# Editing a nanobody against a DUF7344 protein

The target is a DUF7344 domain-containing protein from Haloarculaceae.

Target sequence: MLSNQRRRVALVTLSDASTPLDLETCAELIAERESGVDATDESVRNRVAATLHHVHFPKLSEFGMIDYDADANRVESVAD

Starting nanobody, numbered sequentially: EVQLVESGGGLVQPGGSLRLSCAASGGLSSTDIVGWFRQAPGKEREFVAAIRLGLGITAYADSVKGRFTISADNSKNTAYLQMNSLKPEDTAVYYCAKDNDYDSNDWGQGTLVTVSS

Predicted structure:
Amino acid sequence: MLSNQRRRVALVTLSDASTPLDLETCAELIAERESGVDATDESVRNRVAATLHHVHFPKLSEFGMIDYDADANRVESVAD
Amino acid sequence: EVQLVESGGGLVQPGGSLRLSCAASGGLSSTDIVGWFRQAPGKEREFVAAIRLGLGITAYADSVKGRFTISADNSKNTAYLQMNSLKPEDTAVYYCAKDNDYDSNDWGQGTLVTVSS
């Protein structure tokens, strides 16, 4: 599974949501939209959250697509 | 492997305009994020602008908002940075970058922009 696939789903999902959003809510919403992911499984949601926190949100923030507060585990805003 | 080639840099007087181009040899997809970064002598590389192609979402650094406009032409696999009202502090090497499927970015070689009277 390519890491960018989750990033693609993440930006679309966040664009439809009201900010701010905490990381746990982001992981739930994103997992619900991913093909082949069991969003009802807590361990799956936790792994999604970990990749968002360590990989995808930093990359999206680098390109100015989101404002992610890593200390607060919160997406503050999304580019439009 | 994607190769990014920047063009359009040069010498311009303060208040002038330039348009930078970034041609992607491997093509651009509607899910790509393409951006511009710049590096002045002795400084770290900094974000300038980016676009998510299919969504048309754009972002700009505060220092360039209102003066720079990012765009793309999917039929030409090319992103553009229109730079208006240029200032001496905009002098830098400008790099095109693309988000890829790994944790790194694809980077161009850079094009020099010098704003000087």

All structures and binding outcomes here are computed, not measured.

## The CDR2 edge

Problem: The binder's Ile57 rests against the target's Leu11, Ala79 and Asp80. How does Ile57Tyr fare?

Solution: The mutant underperforms the starting design in silico by far, with no reliable binding pose. An aromatic ring may be too bulky here.

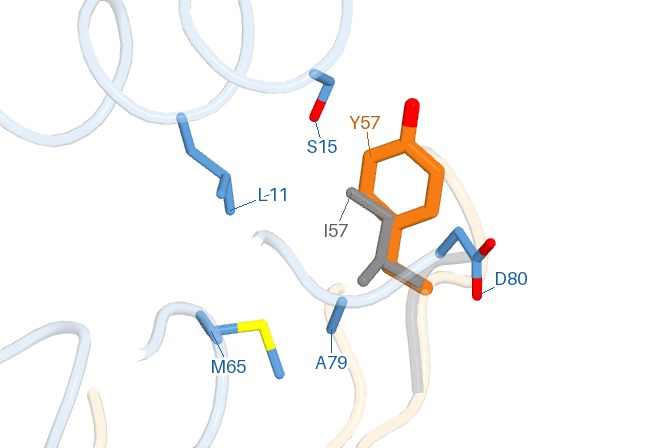
Ile57Tyr overlaid on the earlier pose near target Leu11, Ala79 and Asp80, with the old side chain gray, the new orange and target residues blue. Throughout, dashed lines are the polar contacts of just the one model drawn; the description keeps to bonds found in a majority of the models.

## CDR3 and its neighbours

Problem: Asp99 forms a salt bridge with target Arg7 and touches Lys59 and Phe63. Gly35 grazes target Phe63, and Tyr102 grazes Ser3, Arg7 and Lys59. What follows from Gly35Ile, Asp99Gln and Tyr102Asn?

Solution: In silico, this mutant underperforms badly and has no dependable pose. Crowding at 35 or the lost charge could contribute.

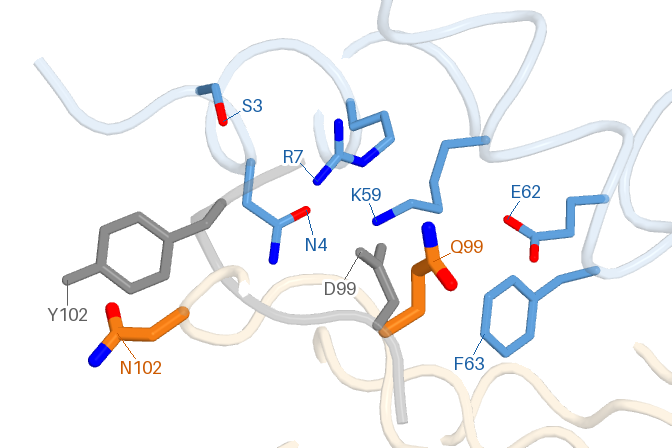
Asp99Gln and Tyr102Asn overlaid near target Ser3, Arg7 and Lys59.

Problem: Asn105 hydrogen-bonds to target Lys59 and Glu62 and touches Phe63. What if Asn105Asp accompanies Asp99Glu, which lengthens Arg7's partner?

Solution: The pair greatly underperforms in silico, leaving the pose uncertain. Asp105 might repel target Glu62, though neither edit is tested alone.

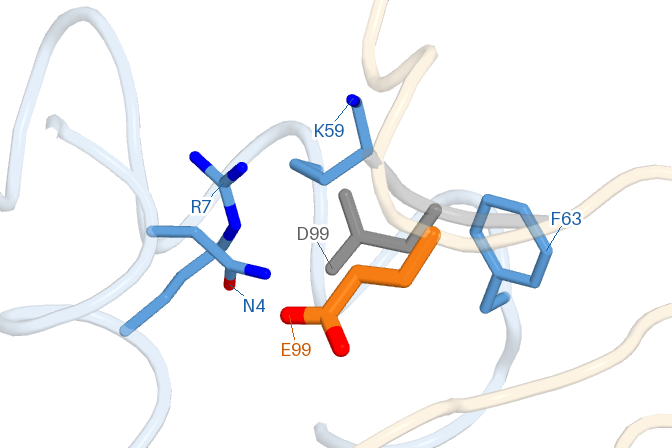
Asp99Glu overlaid near target Arg7, Lys59 and Phe63.

Problem: Asp101 touches target Leu2 and Asn4 and makes a backbone hydrogen bond with Ser3. What does Asp101Tyr do?

Solution: It underperforms in silico, without a trustworthy pose. This largely polar spot may prefer an acid to a ring.

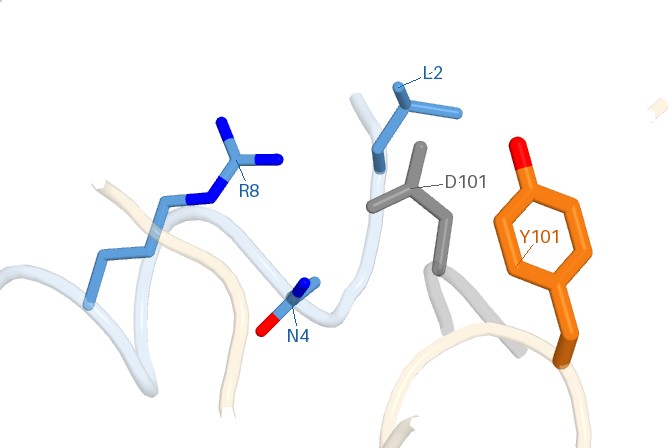
Asp101Tyr overlaid near target Leu2, Asn4 and Arg8.

Problem: Asn100 shares a backbone hydrogen bond with target Arg7. How does Asn100Asp compare?

Solution: The mutant underperforms heavily in silico and finds no convincing pose. Another acid between Asp99 and Asp101 may disturb the loop.

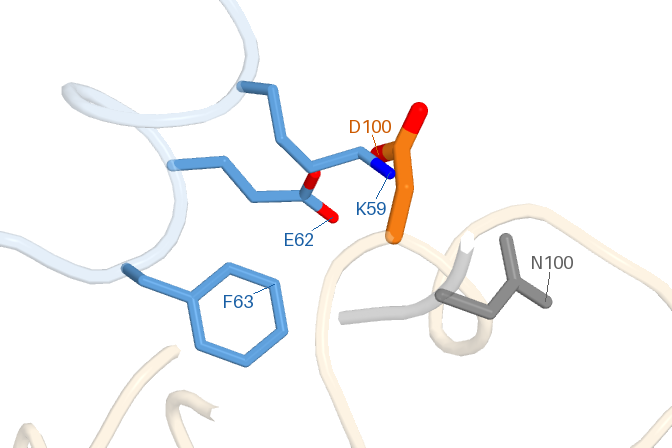
Asn100Asp overlaid near target Lys59, Glu62 and Phe63.

Problem: Asp99His and Asp101Tyr replace the acids beside target Arg7 and Asn4. What is the result?

Solution: Together they underperform sharply in silico, with no settled pose. Tyr101 is unfavorable alone, so histidine's share is unclear.

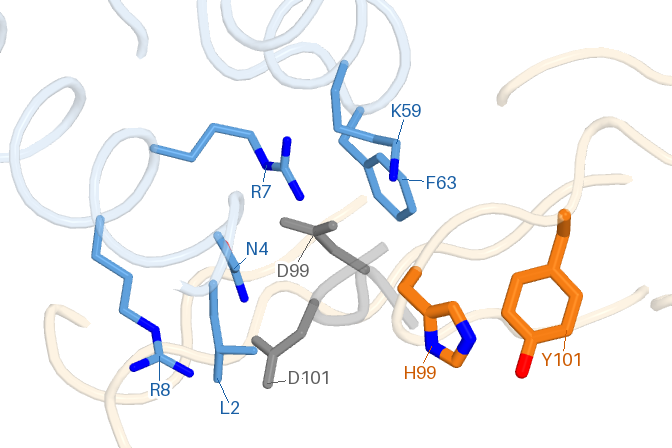
Asp99His and Asp101Tyr overlaid near target Asn4, Arg7 and Lys59.

Problem: In CDR2, Ala59 lies against target Gly64. What happens when Ala59Gly joins Asp99Asn, which neutralizes Arg7's partner?

Solution: This mutant underperforms in silico by a wide margin, and its placement is uncertain. Losing the methyl group, the charge or both could be responsible.

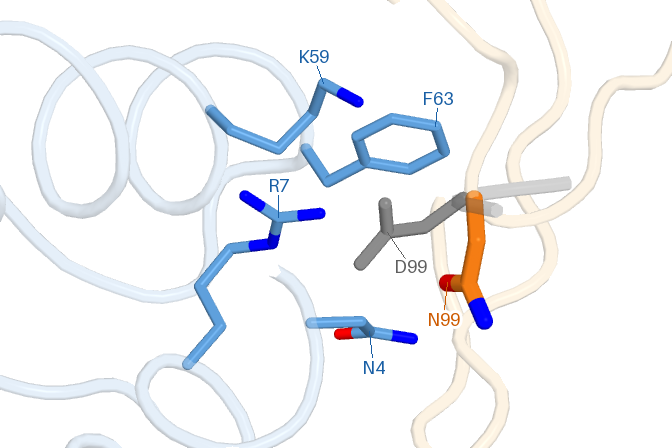
Asp99Asn overlaid near target Arg7, Lys59 and Phe63.

## Around the target's Phe63

Problem: In CDR2, Ala50 touches target Phe63, while Thr58 skims Ala79 and Asp80. How do Ala50Asn and Thr58Val fare?

Solution: They severely underperform in silico and yield no credible pose. A larger, polar residue at 50 may sit poorly against the target's ring.

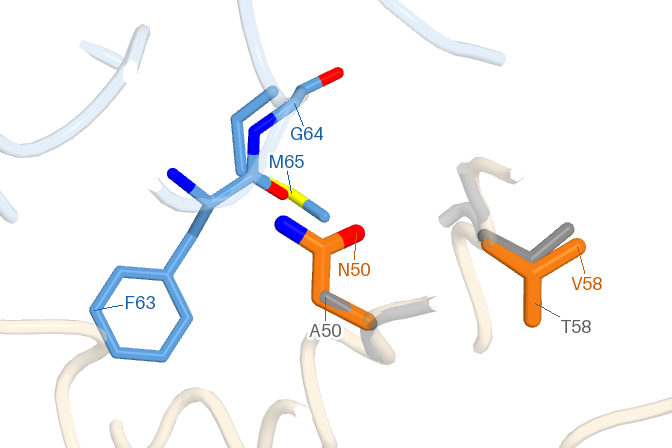
Ala50Asn and Thr58Val overlaid near target Phe63, Gly64 and Met65.

Problem: Asp99 still pairs with target Arg7 beside Lys59 and Phe63. What does Asp99Trp do?

Solution: The mutant outperforms the start in silico and becomes the best design so far. Trp99 contacts target Arg7, His56, Lys59, Leu60 and Phe63, with a backbone hydrogen bond to Arg7. Binder Thr31 and Asp103 gain hydrogen bonds to target Asn4 and Ser3, while Ser104 loses its bond to Lys59. Broader packing apparently more than replaces the salt bridge.

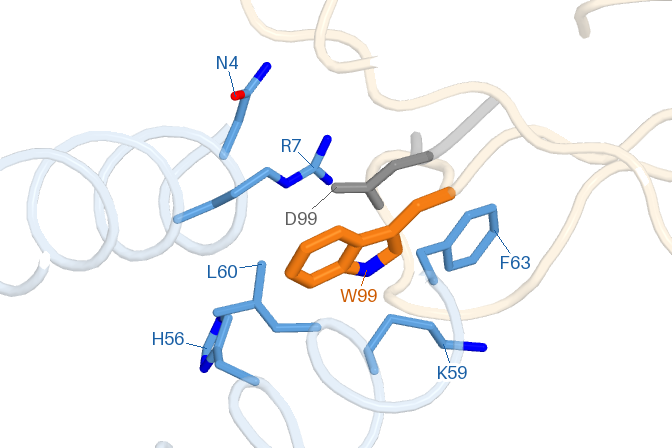
Asp99Trp among target Arg7, His56, Lys59, Leu60 and Phe63.

Problem: With Trp99 in place, Ala59 still meets target Gly64. What does Ala59Gly do alone?

Solution: In silico, it underperforms the best design so far by a long way. Gly59 only brushes target Gly64 and Met65. New contacts form at target Leu11 and Ser15, but those hydrogen bonds to Asn4 and Ser3 vanish. Alanine's methyl group probably helps seat the binder.

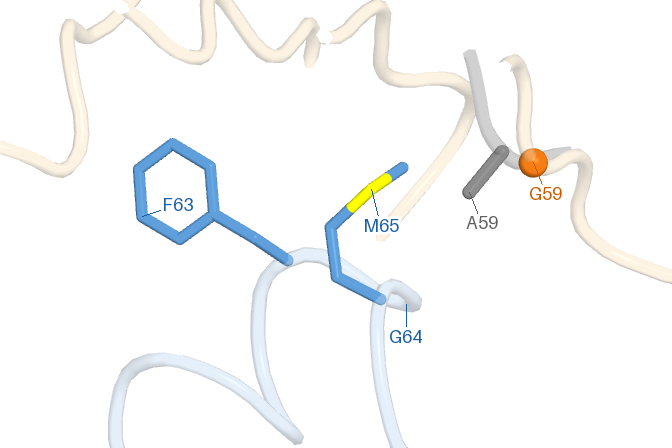
Ala59Gly beside target Phe63, Gly64 and Met65.

Problem: Thr31 bonds to target Asn4 and touches Arg8, Trp99 spans Arg7 to Phe63, and Asp101 now only skims the target's N-terminus. What about Thr31Asn, Trp99Asp and Asp101Glu?

Solution: The trio underperforms in silico. Asp99 forms salt bridges with target Arg7 and Lys59, Asn31 keeps only the Arg8 contact, and Glu101 hardly engages. The bridges seemingly cannot offset the lost packing and hydrogen bond.

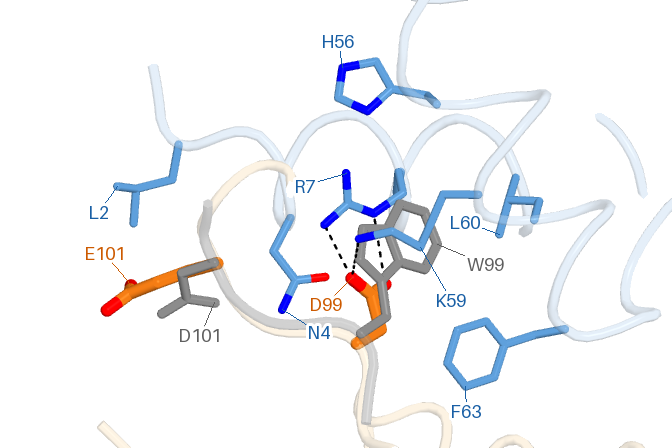
Trp99Asp and Asp101Glu near target Asn4, Arg7 and Lys59.

Problem: Gly35, at the end of CDR1, makes only glancing contact with target Phe63. How does Gly35Ser fare?

Solution: It underperforms drastically in silico, with no reliable pose. Both serine and isoleucine appear in poor mutants, suggesting little room for any side chain.

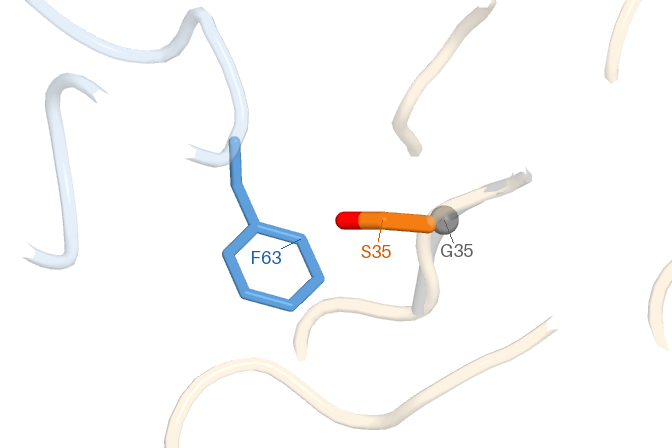
Gly35Ser overlaid beside target Phe63.

Problem: Asp32 in CDR1 has no lasting target contact, whereas Trp99 reaches target His56, Leu60 and Phe63. What follows from Asp32Trp with Trp99Asp?

Solution: The mutant strongly underperforms in silico and lacks a dependable pose. Tryptophan at 32 apparently cannot substitute for the one at 99, and may distort CDR1.

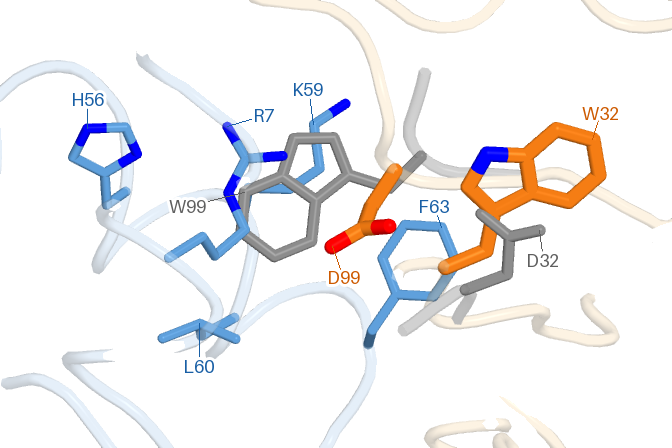
Trp99Asp and Asp32Trp, with target Arg7, His56 and Phe63.

## Along the target's Arg8 and Leu11

Problem: Arg52 in CDR2 touches target Leu11, and Asp101 grazes the target's N-terminus. What do Arg52Phe and Asp101Glu do?

Solution: This mutant outperforms the best design so far in silico, and both edits carry forward. Phe52 lies against target Arg7, Arg8 and Leu11, while Glu101 merely brushes Asn4. Binder Leu55 reaches target Val12, and Asp103 pairs with Arg7. Better packing and less positive charge beside the arginines may help, though neither edit is isolated.

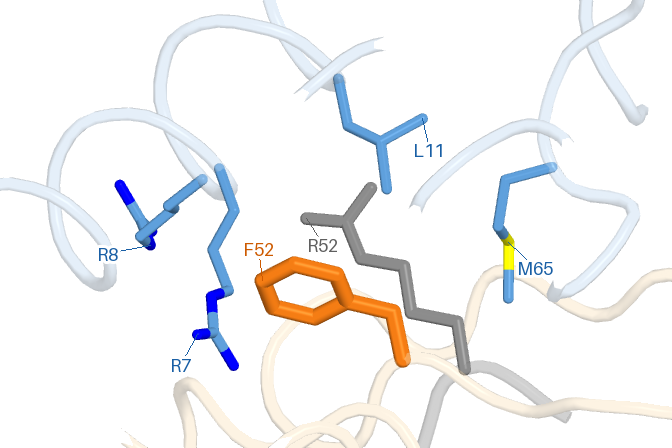
Arg52Phe beside target Arg7, Arg8, Leu11 and Met65.

Problem: Thr31 now touches target Asn4, Ile33 touches Phe63, and Trp99 still covers Leu60 and its neighbours. How do Thr31Asn, Ile33Met and Trp99Asp fare?

Solution: The combination outperforms in silico and becomes the best design so far. Met33 reaches target Lys59, Leu60, Phe63 and Met65, Asp99 pairs with Arg7 in place of Asp103, and Asn31 touches Asn4 and Gln5. Binder Ser30 and Asp32 gain hydrogen bonds to target Arg8 and Asn4. The earlier mutant with Asn31, Asp99 and Glu101 lacks Met33 and Phe52, so these two plausibly supply the packing that tryptophan provided.

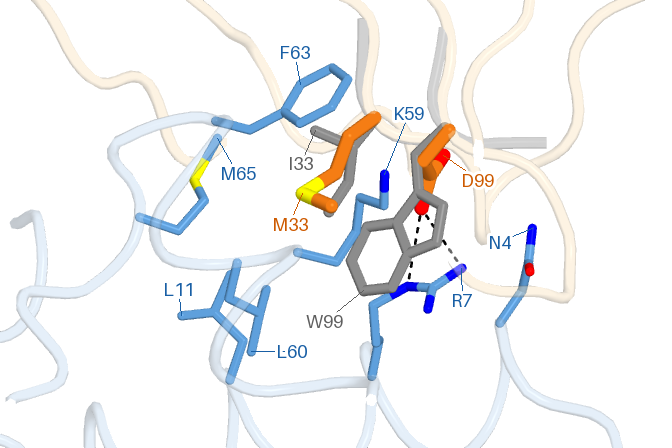
Trp99Asp and Ile33Met near target Arg7, Leu60, Phe63 and Met65.

Problem: Phe52 contacts target Arg7, Arg8, Leu11 and Met65. What does Phe52Asp do?

Solution: The edit underperforms in silico. Asp52 keeps only Leu11, and the Ser30 and Asp32 hydrogen bonds disappear. Despite the nearby arginines, this site seems to favor a nonpolar ring over either charge.

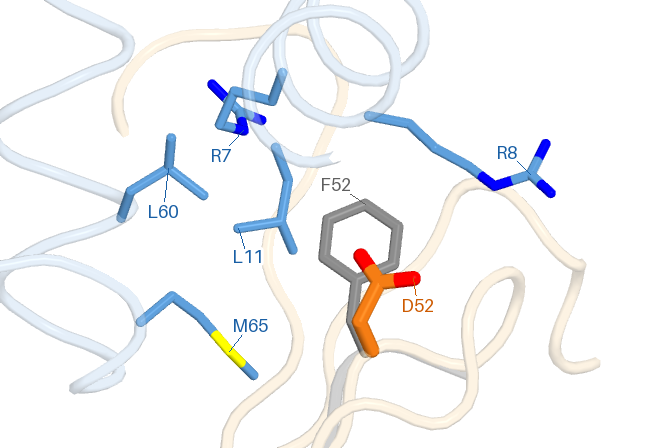
Phe52Asp beside target Arg7, Arg8, Leu11 and Met65.

Problem: In CDR2, Ala50 meets target Phe63, Gly54 skims Arg8, and Leu55 rests on Arg8, Leu11 and Val12. What about Ala50Leu, Gly54Ile and Leu55Arg?

Solution: The mutant massively underperforms in silico, with no convincing pose. Crowding at 50 or 54, or repulsion between Arg55 and target Arg8, could explain it.

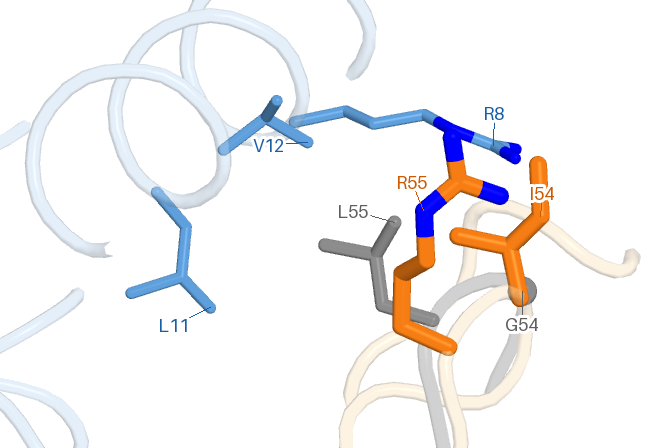
Leu55Arg and Gly54Ile overlaid near target Arg8, Leu11 and Val12.

## What this target wants

The best design overall carries Thr31Asn, Ile33Met, Arg52Phe and Asp101Glu. It far outperforms the start in silico, and its interface is predicted with confidence.

Final sequence: EVQLVESGGGLVQPGGSLRLSCAASGGLSSNDMVGWFRQAPGKEREFVAAIFLGLGITAYADSVKGRFTISADNSKNTAYLQMNSLKPEDTAVYYCAKDNEYDSNDWGQGTLVTVSS

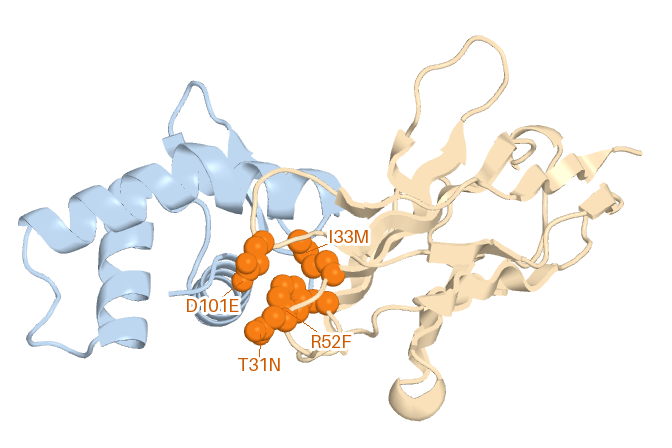
The final complex, target pale blue and binder pale orange, with side chains that differ from the start as orange spheres.

The predictions favor nonpolar cover for two target patches. Binder Met33, Ala50 and framework Phe37 and Phe47 surround Phe63, while Phe52, Leu55 and Ile57 cover Leu11. Position 99 suits tryptophan, or aspartate paired with target Arg7 when Met33 and Phe52 provide the packing.

Polar binder residues complete the modelled interface. Ser30 and Asp32 bond to target Arg8 and Asn4, Asn105 bonds to Lys59 and Glu62, and residues 100 to 103 make backbone hydrogen bonds with Ser3, Asn4, Arg7 and Lys59.

The predictions also favor keeping the binder's small Gly35 and Ala59, and avoiding tyrosine at 57 or 101 and aspartate at 52 or 100. Larger residues at 50 look unfavorable too, though they are tested only alongside other edits.